# Shaping a minibinder against DinB

The binder covers a varied stretch of the damage-inducible protein DinB from Actinomycetota: a loop bearing a tryptophan and an aspartate, a cluster of histidines on neighboring helices, and strands rich in arginine. All structures and outcomes here come from computed predictions, not measurements.

Target sequence: MDVVTDRLFRHLTWANSYVFDAIANQPDEYLKLTAPNDSWTVAEILEHLTASRYADLLDQAGDIPTQVPSNKSEVLTLKQLSATFDARLRESAKHPIGFVEFQRDDRTIRRNRETILTQAIHHATEHRAQIAGIFANHNLKIIDLDEIDLWGFANYEGLGD

Starting minibinder: MTLEERLAQLEALEAEVHAPAREIRDELDEPDFDGDSEDAGPEEVEEARARRQELKAELQGLNAILQVLRAQIAEVEAQIAAQQ

Co-folded model of the target and the binder:
Amino acid sequence: MDVVTDRLFRHLTWANSYVFDAIANQPDEYLKLTAPNDSWTVAEILEHLTASRYADLLDQAGDIPTQVPSNKSEVLTLKQLSATFDARLRESAKHPIGFVEFQRDDRTIRRNRETILTQAIHHATEHRAQIAGIFANHNLKIIDLDEIDLWGFANYEGLGD
Amino acid sequence: MTLEERLAQLEALEAEVHAPAREIRDELDEPDFDGDSEDAGPEEVEEARARRQELKAELQGLNAILQVLRAQIAEVEAQIAAQQ
Repeated sequence: MDVVTDRLFRHLTWANSYVFDAIANQPDEYLKLTAPNDSWTVAEILEHLTASRYADLLDQAGDIPTQVPSNKSEVLTLKQLSATFDARLRESAKHPIGFVEFQRDDRTIRRNRETILTQAIHHATEHRAQIAGIFANHNLKIIDLDEIDLWGFANYEGLGD
Repeated sequence: MTLEERLAQLEALEAEVHAPAREIRDELDEPDFDGDSEDAGPEEVEEARARRQELKAELQGLNAILQVLRAQIAEVEAQIAAQQ
């Protein structure tokens, strides 16, 4: 697996872990916060950012059901599950060439493995930002996206300067 | 009806609207939603786009209802707090 791809999937788990921990350290009521023009809660976005479906599409090892967390204990349980999905993605990233086929409704869908892998990174990045935006809209300084960008990750791993 | 009973009623209504709104959001965000296969023809791509737009319009309507219900809930909560 090339260095850039490997770094992106290592960052994925690290950045997700920060968000789970940040939320777990807050009052449970913050799990119900929404943007003014959106139906999703912080808890629903957090559950939705987990990559079980992406992992299953790539490795066929199962789409593991998750629950929308309602308290700290459930956030930390979801964190552990999410880490396993991210590890499956990183393993699948070792074989980026080829296609997967799956059924949607009465149609067979064919997707490039590289598309699914890159979308999984992009999807999680957008949802981490979405959660940070909800907290910022409520004037809560809980998530700082500058703490979990790739510059920060390079420093964390001793790769940057 | 007490304020607490009114709050429970509003919360139940909010949950009934929120559930289908969440289902639509979950569907729109599925990695396999776009309906596009790597080998999809123009008609399949257009059908998938049309389906997505229909879901977005329905979600927008449900979100508008949720905003009203959530404002009503906040008002009742403030009234309960004012009794203390």

Each mutant is made from the running best, initially this 84-residue design, and every mutation is in the binder.

## The tryptophan loop and the histidine cluster

Summary for R22Y with Q67D: a large predicted improvement. In the binder's first helix, Arg22 forms salt bridges with target Glu44 and Glu47, whereas Tyr22 rests against target Trp40 and Glu44. In the second helix, Gln67 hydrogen bonds to the backbone of target Pro36, while Asp67 lies against that proline and bonds to the backbone of Asn37. Binder Asn63 also picks up target Asn37. A closer fit around this loop may explain the gain, though neither mutation can be credited alone. Both carry forward.

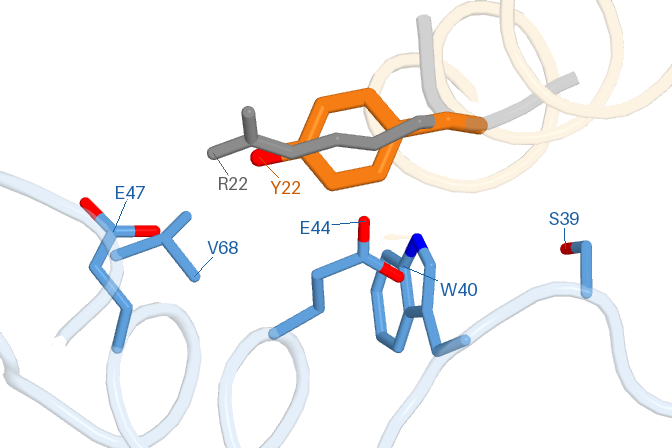
R22Y near target Trp40, Glu44 and Glu47, with the old side chain gray, the new one orange and target residues blue. Only one of the repeated predictions is pictured each time, with dashes for its possible hydrogen bonds; only those that persist from model to model count as bonds in the text.

There is reason to expect that D29Q makes binding weaker. Asp29, in the binder's first helix, touches target Trp40 and hydrogen bonds to His48, His123 and His127. Glutamine keeps the bonds to His48 and His127 but loses His123 and Trp40. A longer, neutral amide probably suits this cluster less well than a compact carboxylate, and Asp29 stays.

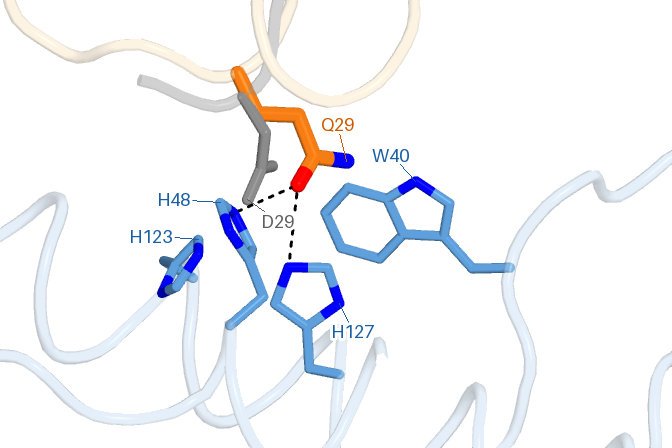
D29Q among target Trp40, His48, His123 and His127.

D29A, compared with the running best, is predicted to reduce affinity. Alanine still touches target His48, but its methyl group cannot hydrogen bond to the histidines. A new bond from binder Glu38 to target Thr115 apparently fails to compensate, and the mutant is dropped.

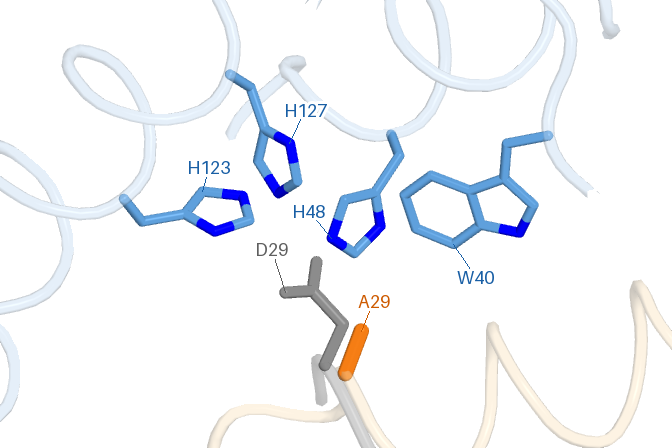
D29A beside target Trp40, His48, His123 and His127.

For R25K, the prediction is an improvement. At this first-helix position, arginine and lysine both form a salt bridge with target Asp38 and lie against Trp40, each offering a positive tip on a hydrocarbon stem. Binder Asp26 gains contact with target His48, but the contacts at position 25 do not explain the preference. Lys25 joins the running best.

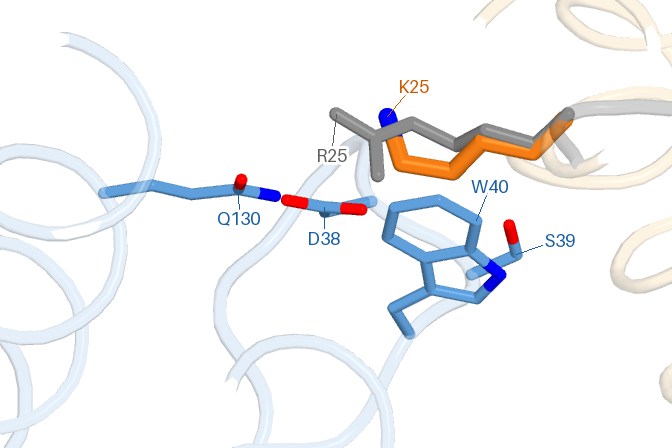
R25K with target Asp38, Ser39, Trp40 and Gln130.

## The binder's loop and first helix

There is reason to expect that E30Y with D39W makes binding much weaker. Neither acidic residue in the binder's loop has a stable partner beforehand. Tyr30 now meets target Arg53 and Tyr54, and Trp39 meets target Arg110. Meanwhile, binder Pro31 loses target Arg53, binder Tyr22 loses His48, and binder Glu27 loses its salt bridge to Arg104. The rings may displace better contacts, and removing negative charge near the target's arginines may also cost something. Neither mutation is kept.

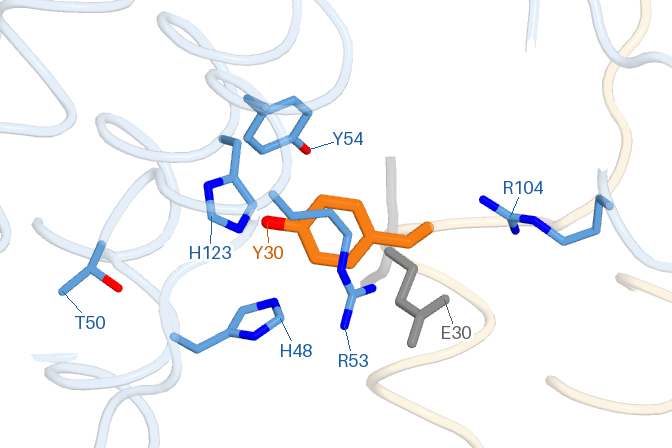
E30Y with nearby target residues, including Arg53, Tyr54 and Arg104.

Y22K, compared with the running best, is predicted to roughly preserve affinity. Tyr22 lies against target Trp40, Glu44 and His48, of which lysine retains only Glu44. New hydrogen bonds from binder Asp26 to target Trp40 and from binder Asp29 to target His48 may offset the loss. The aromatic ring therefore seems replaceable, but lysine offers no clear advantage, so Tyr22 remains.

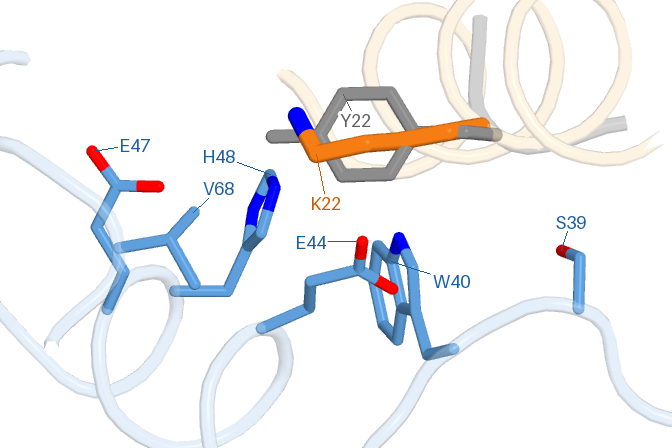
Y22K near target Trp40, Glu44, Glu47 and His48.

Summary for D29H: a large predicted setback. Histidine maintains contact with target Trp40 but loses the aspartate's hydrogen bonds to His123 and His127. Although an imidazole can form such bonds, its bulk and geometry probably prevent them here. The running best is unchanged.

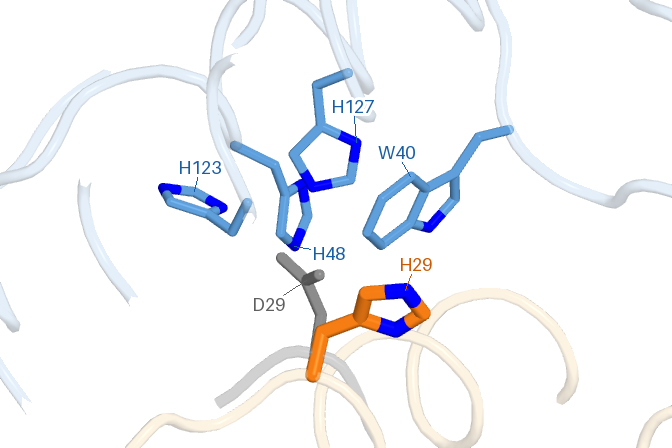
D29H alongside target Trp40, His48, His123 and His127.

Y22T can be expected to make binding weaker. Where tyrosine spans target Trp40, Glu44 and His48, threonine only grazes Ser39, Trp40 and Glu44. Since lysine is tolerated, the likely problem is short reach, perhaps compounded by the poor fit of a beta-branched residue in a helix. Tyr22 is retained.

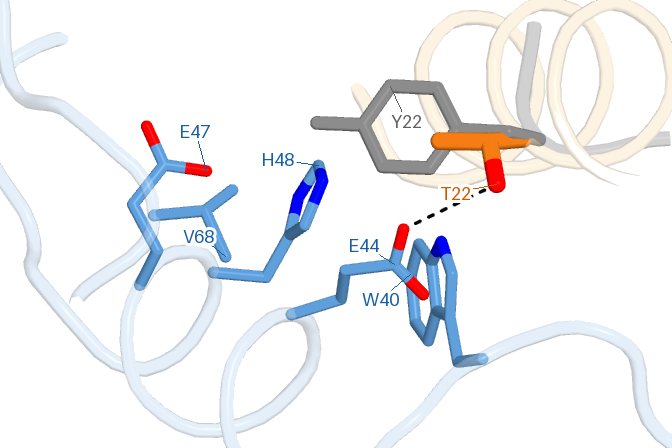
Y22T with target Trp40, Glu44, Glu47 and His48.

## The arginine-rich surface

P31W with E44D, compared with the running best, is predicted to reduce affinity sharply. Pro31, in the binder's loop, nestles against target Arg53, Tyr54 and Leu57, but tryptophan leaves that patch and merely brushes Arg104. In the second helix, shortening the binder's own Glu44 to aspartate removes its salt bridge to target Arg107. Binder Tyr22 and Asp26 also lose target His48, suggesting a wider shift. Either mutation could be responsible, and both are discarded.

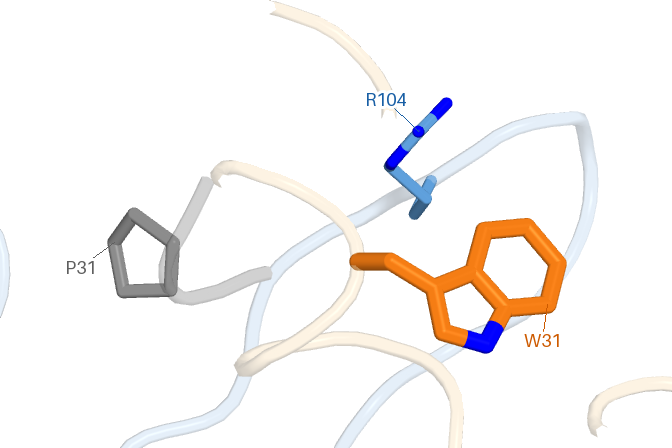
P31W near target Arg104, with the old binder laid onto the new pose.

Summary for D36V: a predicted improvement. This binder loop residue hydrogen bonds to target Arg111 through the backbone both before and after, so the visible changes lie elsewhere. Binder Glu30 gains a salt bridge to target Arg53, binder Asp32 switches from Arg53 to Arg111, and binder Gly35 gains a backbone bond to Arg107, while binder Glu27 loses its bridge to Arg104. Valine restricts the backbone more than aspartate does and may favor a loop shape that pairs these charges better. Val36 carries forward.

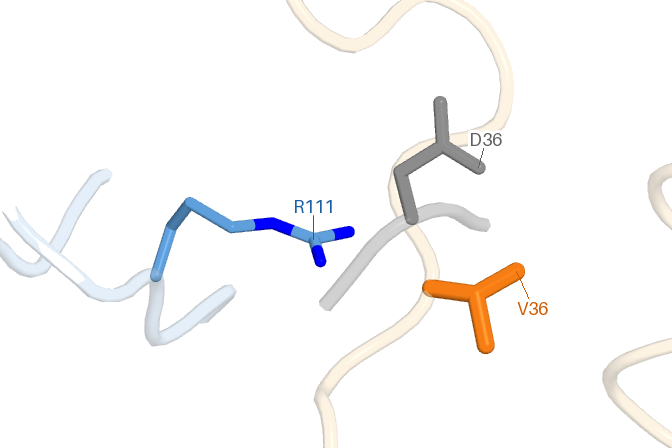
D36V beside target Arg111.

## Contacts along the binder's helices

There is reason to expect that D29Y makes binding much weaker. Tyrosine presses against target Trp40, His48 and His127, but the hydrogen bonds to His123 and His127 disappear. So do the salt bridges from binder Glu30 to target Arg53 and from binder Asp32 to Arg111. Aromatic surface appears to be a poor substitute for well-placed polar bonds, and Asp29 stays.

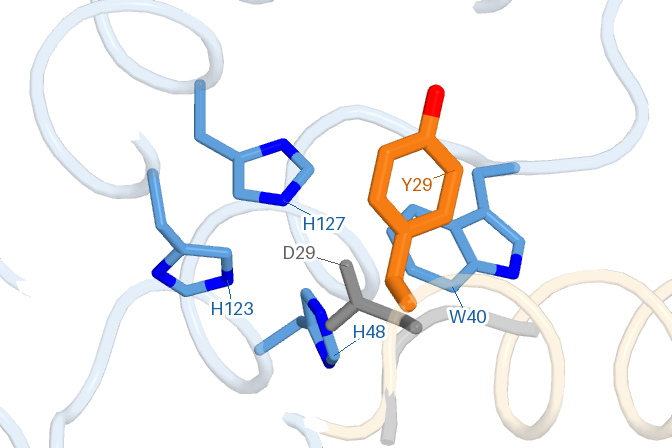
D29Y among target Trp40, His48, His123 and His127.

L59A with R70T, compared with the running best, is predicted to reduce affinity. Both sit in the second helix. Leu59 only skims target Ser39, whereas Arg70 touches target Thr34 and hydrogen bonds to the backbone of Asp38 and Ser39. Neither replacement holds a lasting contact. Losing arginine's long reach to the backbone carbonyls is the more obvious explanation, though a contribution from L59A cannot be excluded. The pair is dropped.

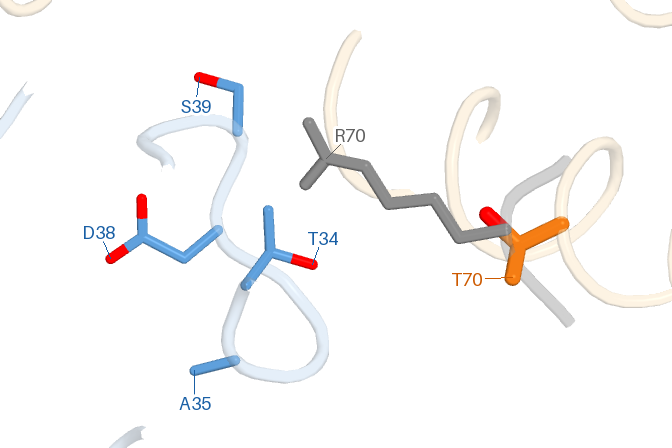
R70T near target Thr34, Ala35, Asp38 and Ser39.

For H18Q with Y22M, the prediction is a large setback. In the first helix, His18 hydrogen bonds to target Glu44, while glutamine bonds to the backbone of target Ser39. Met22 retains contact with target Glu44 but gives up Trp40 and His48. Lysine loses the same contacts with little effect, which casts some suspicion on H18Q, but methionine is chemically different and neither mutation is tested alone. His18 and Tyr22 remain.

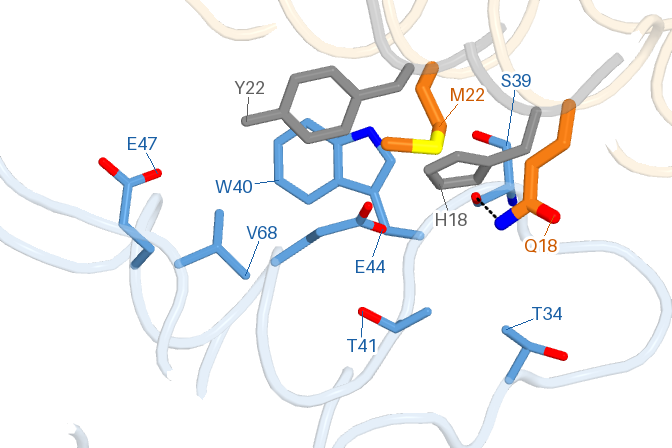
Y22M and H18Q with target Ser39, Trp40, Glu44 and Glu47.

K25F can be expected to make binding weaker. Phenylalanine touches target Asp38 and Trp40 but cannot form lysine's salt bridge, and binder Tyr22 loses its own contact with Trp40. Since both arginine and lysine pair with Asp38, the position probably benefits from positive charge as well as packing. Lys25 is retained.

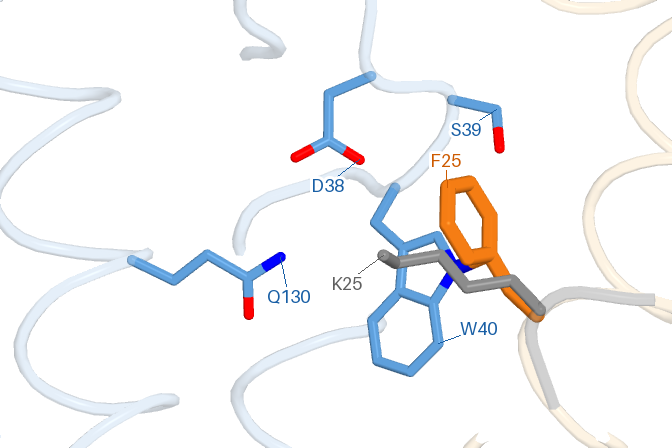
K25F beside target Asp38, Ser39, Trp40 and Gln130.

## The helix-loop junction and the second helix

P31M, compared with the running best, is predicted to reduce affinity greatly. Methionine finds no stable partner in place of proline's contacts with target Arg53, Tyr54 and Leu57. Binder Phe33 moves onto Arg53 and Tyr54, while the first helix loses some contacts with target Trp40 and His48. This single mutation shows that replacing Pro31 can be costly by itself. Along with the tryptophan mutant, it suggests that proline's compact, rigid ring both fits the patch and sets the loop's path. Pro31 stays.

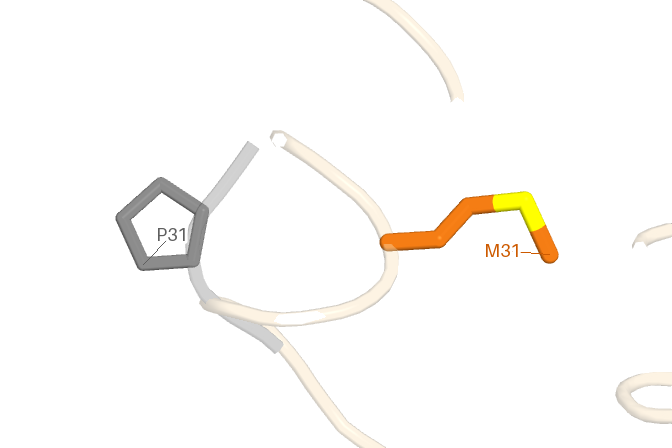
P31M, with the old binder laid onto the new pose.

Summary for D29G with R70I: a large predicted setback. Gly29 loses the hydrogen bonds to target His123 and His127 and scarcely reaches His48. Ile70 loses the bonds to the backbone of target Asp38 and Ser39 and makes only glancing contact with Thr34. Glycine may also loosen the first helix. The result agrees with earlier mutants at both positions, though each mutation's share is unknown, and neither is kept.

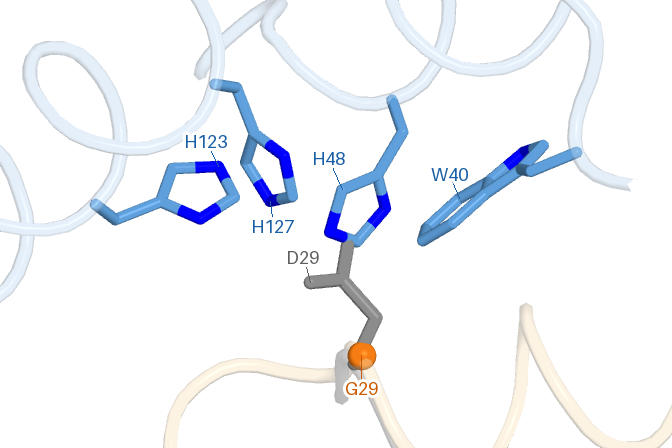
D29G with target Trp40, His48, His123 and His127.

## What this surface wants from a binder

The best design overall carries R22Y, R25K, D36V and Q67D. It is predicted to bind far better than the starting design, and its interface is modelled with confidence.

Final sequence: MTLEERLAQLEALEAEVHAPAYEIKDELDEPDFDGVSEDAGPEEVEEARARRQELKAELQGLNAILDVLRAQIAEVEAQIAAQQ

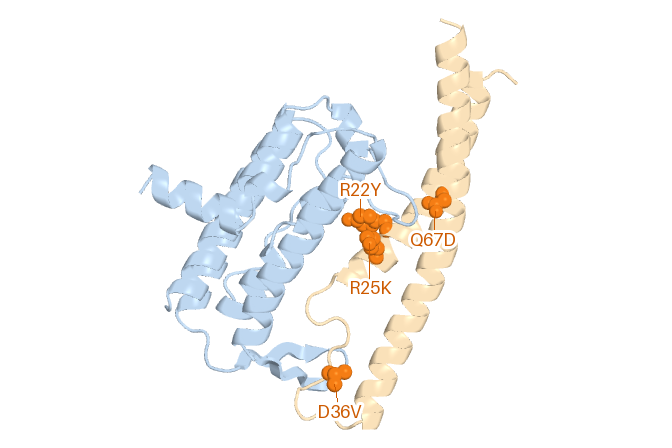
The final complex, with the target pale blue, the binder pale orange and side chains that differ from the start as orange spheres.

Along the binder's first helix, the predictions favor aspartate at position 29, where a short carboxylate bonds to the target's histidines. Glutamine and alanine fare worse, and histidine and tyrosine much worse. Position 25 favors lysine, set against target Asp38 and Trp40. Position 22 accepts tyrosine or lysine better than short threonine, and is best accompanied by His18, although the evidence for that histidine comes from a double mutant.

In the binder's loop, the predictions favor proline at 31 against target Arg53, Tyr54 and Leu57, valine at 36, and acidic neighbors that pair with the target's arginines. In the second helix, they favor Asp67 and Arg70 bonding to the backbone of the target's tryptophan loop, though both are judged only in paired mutations. They weigh against trading these polar contacts or the loop's proline for bulky hydrophobic side chains, or for ones too short to reach their partners.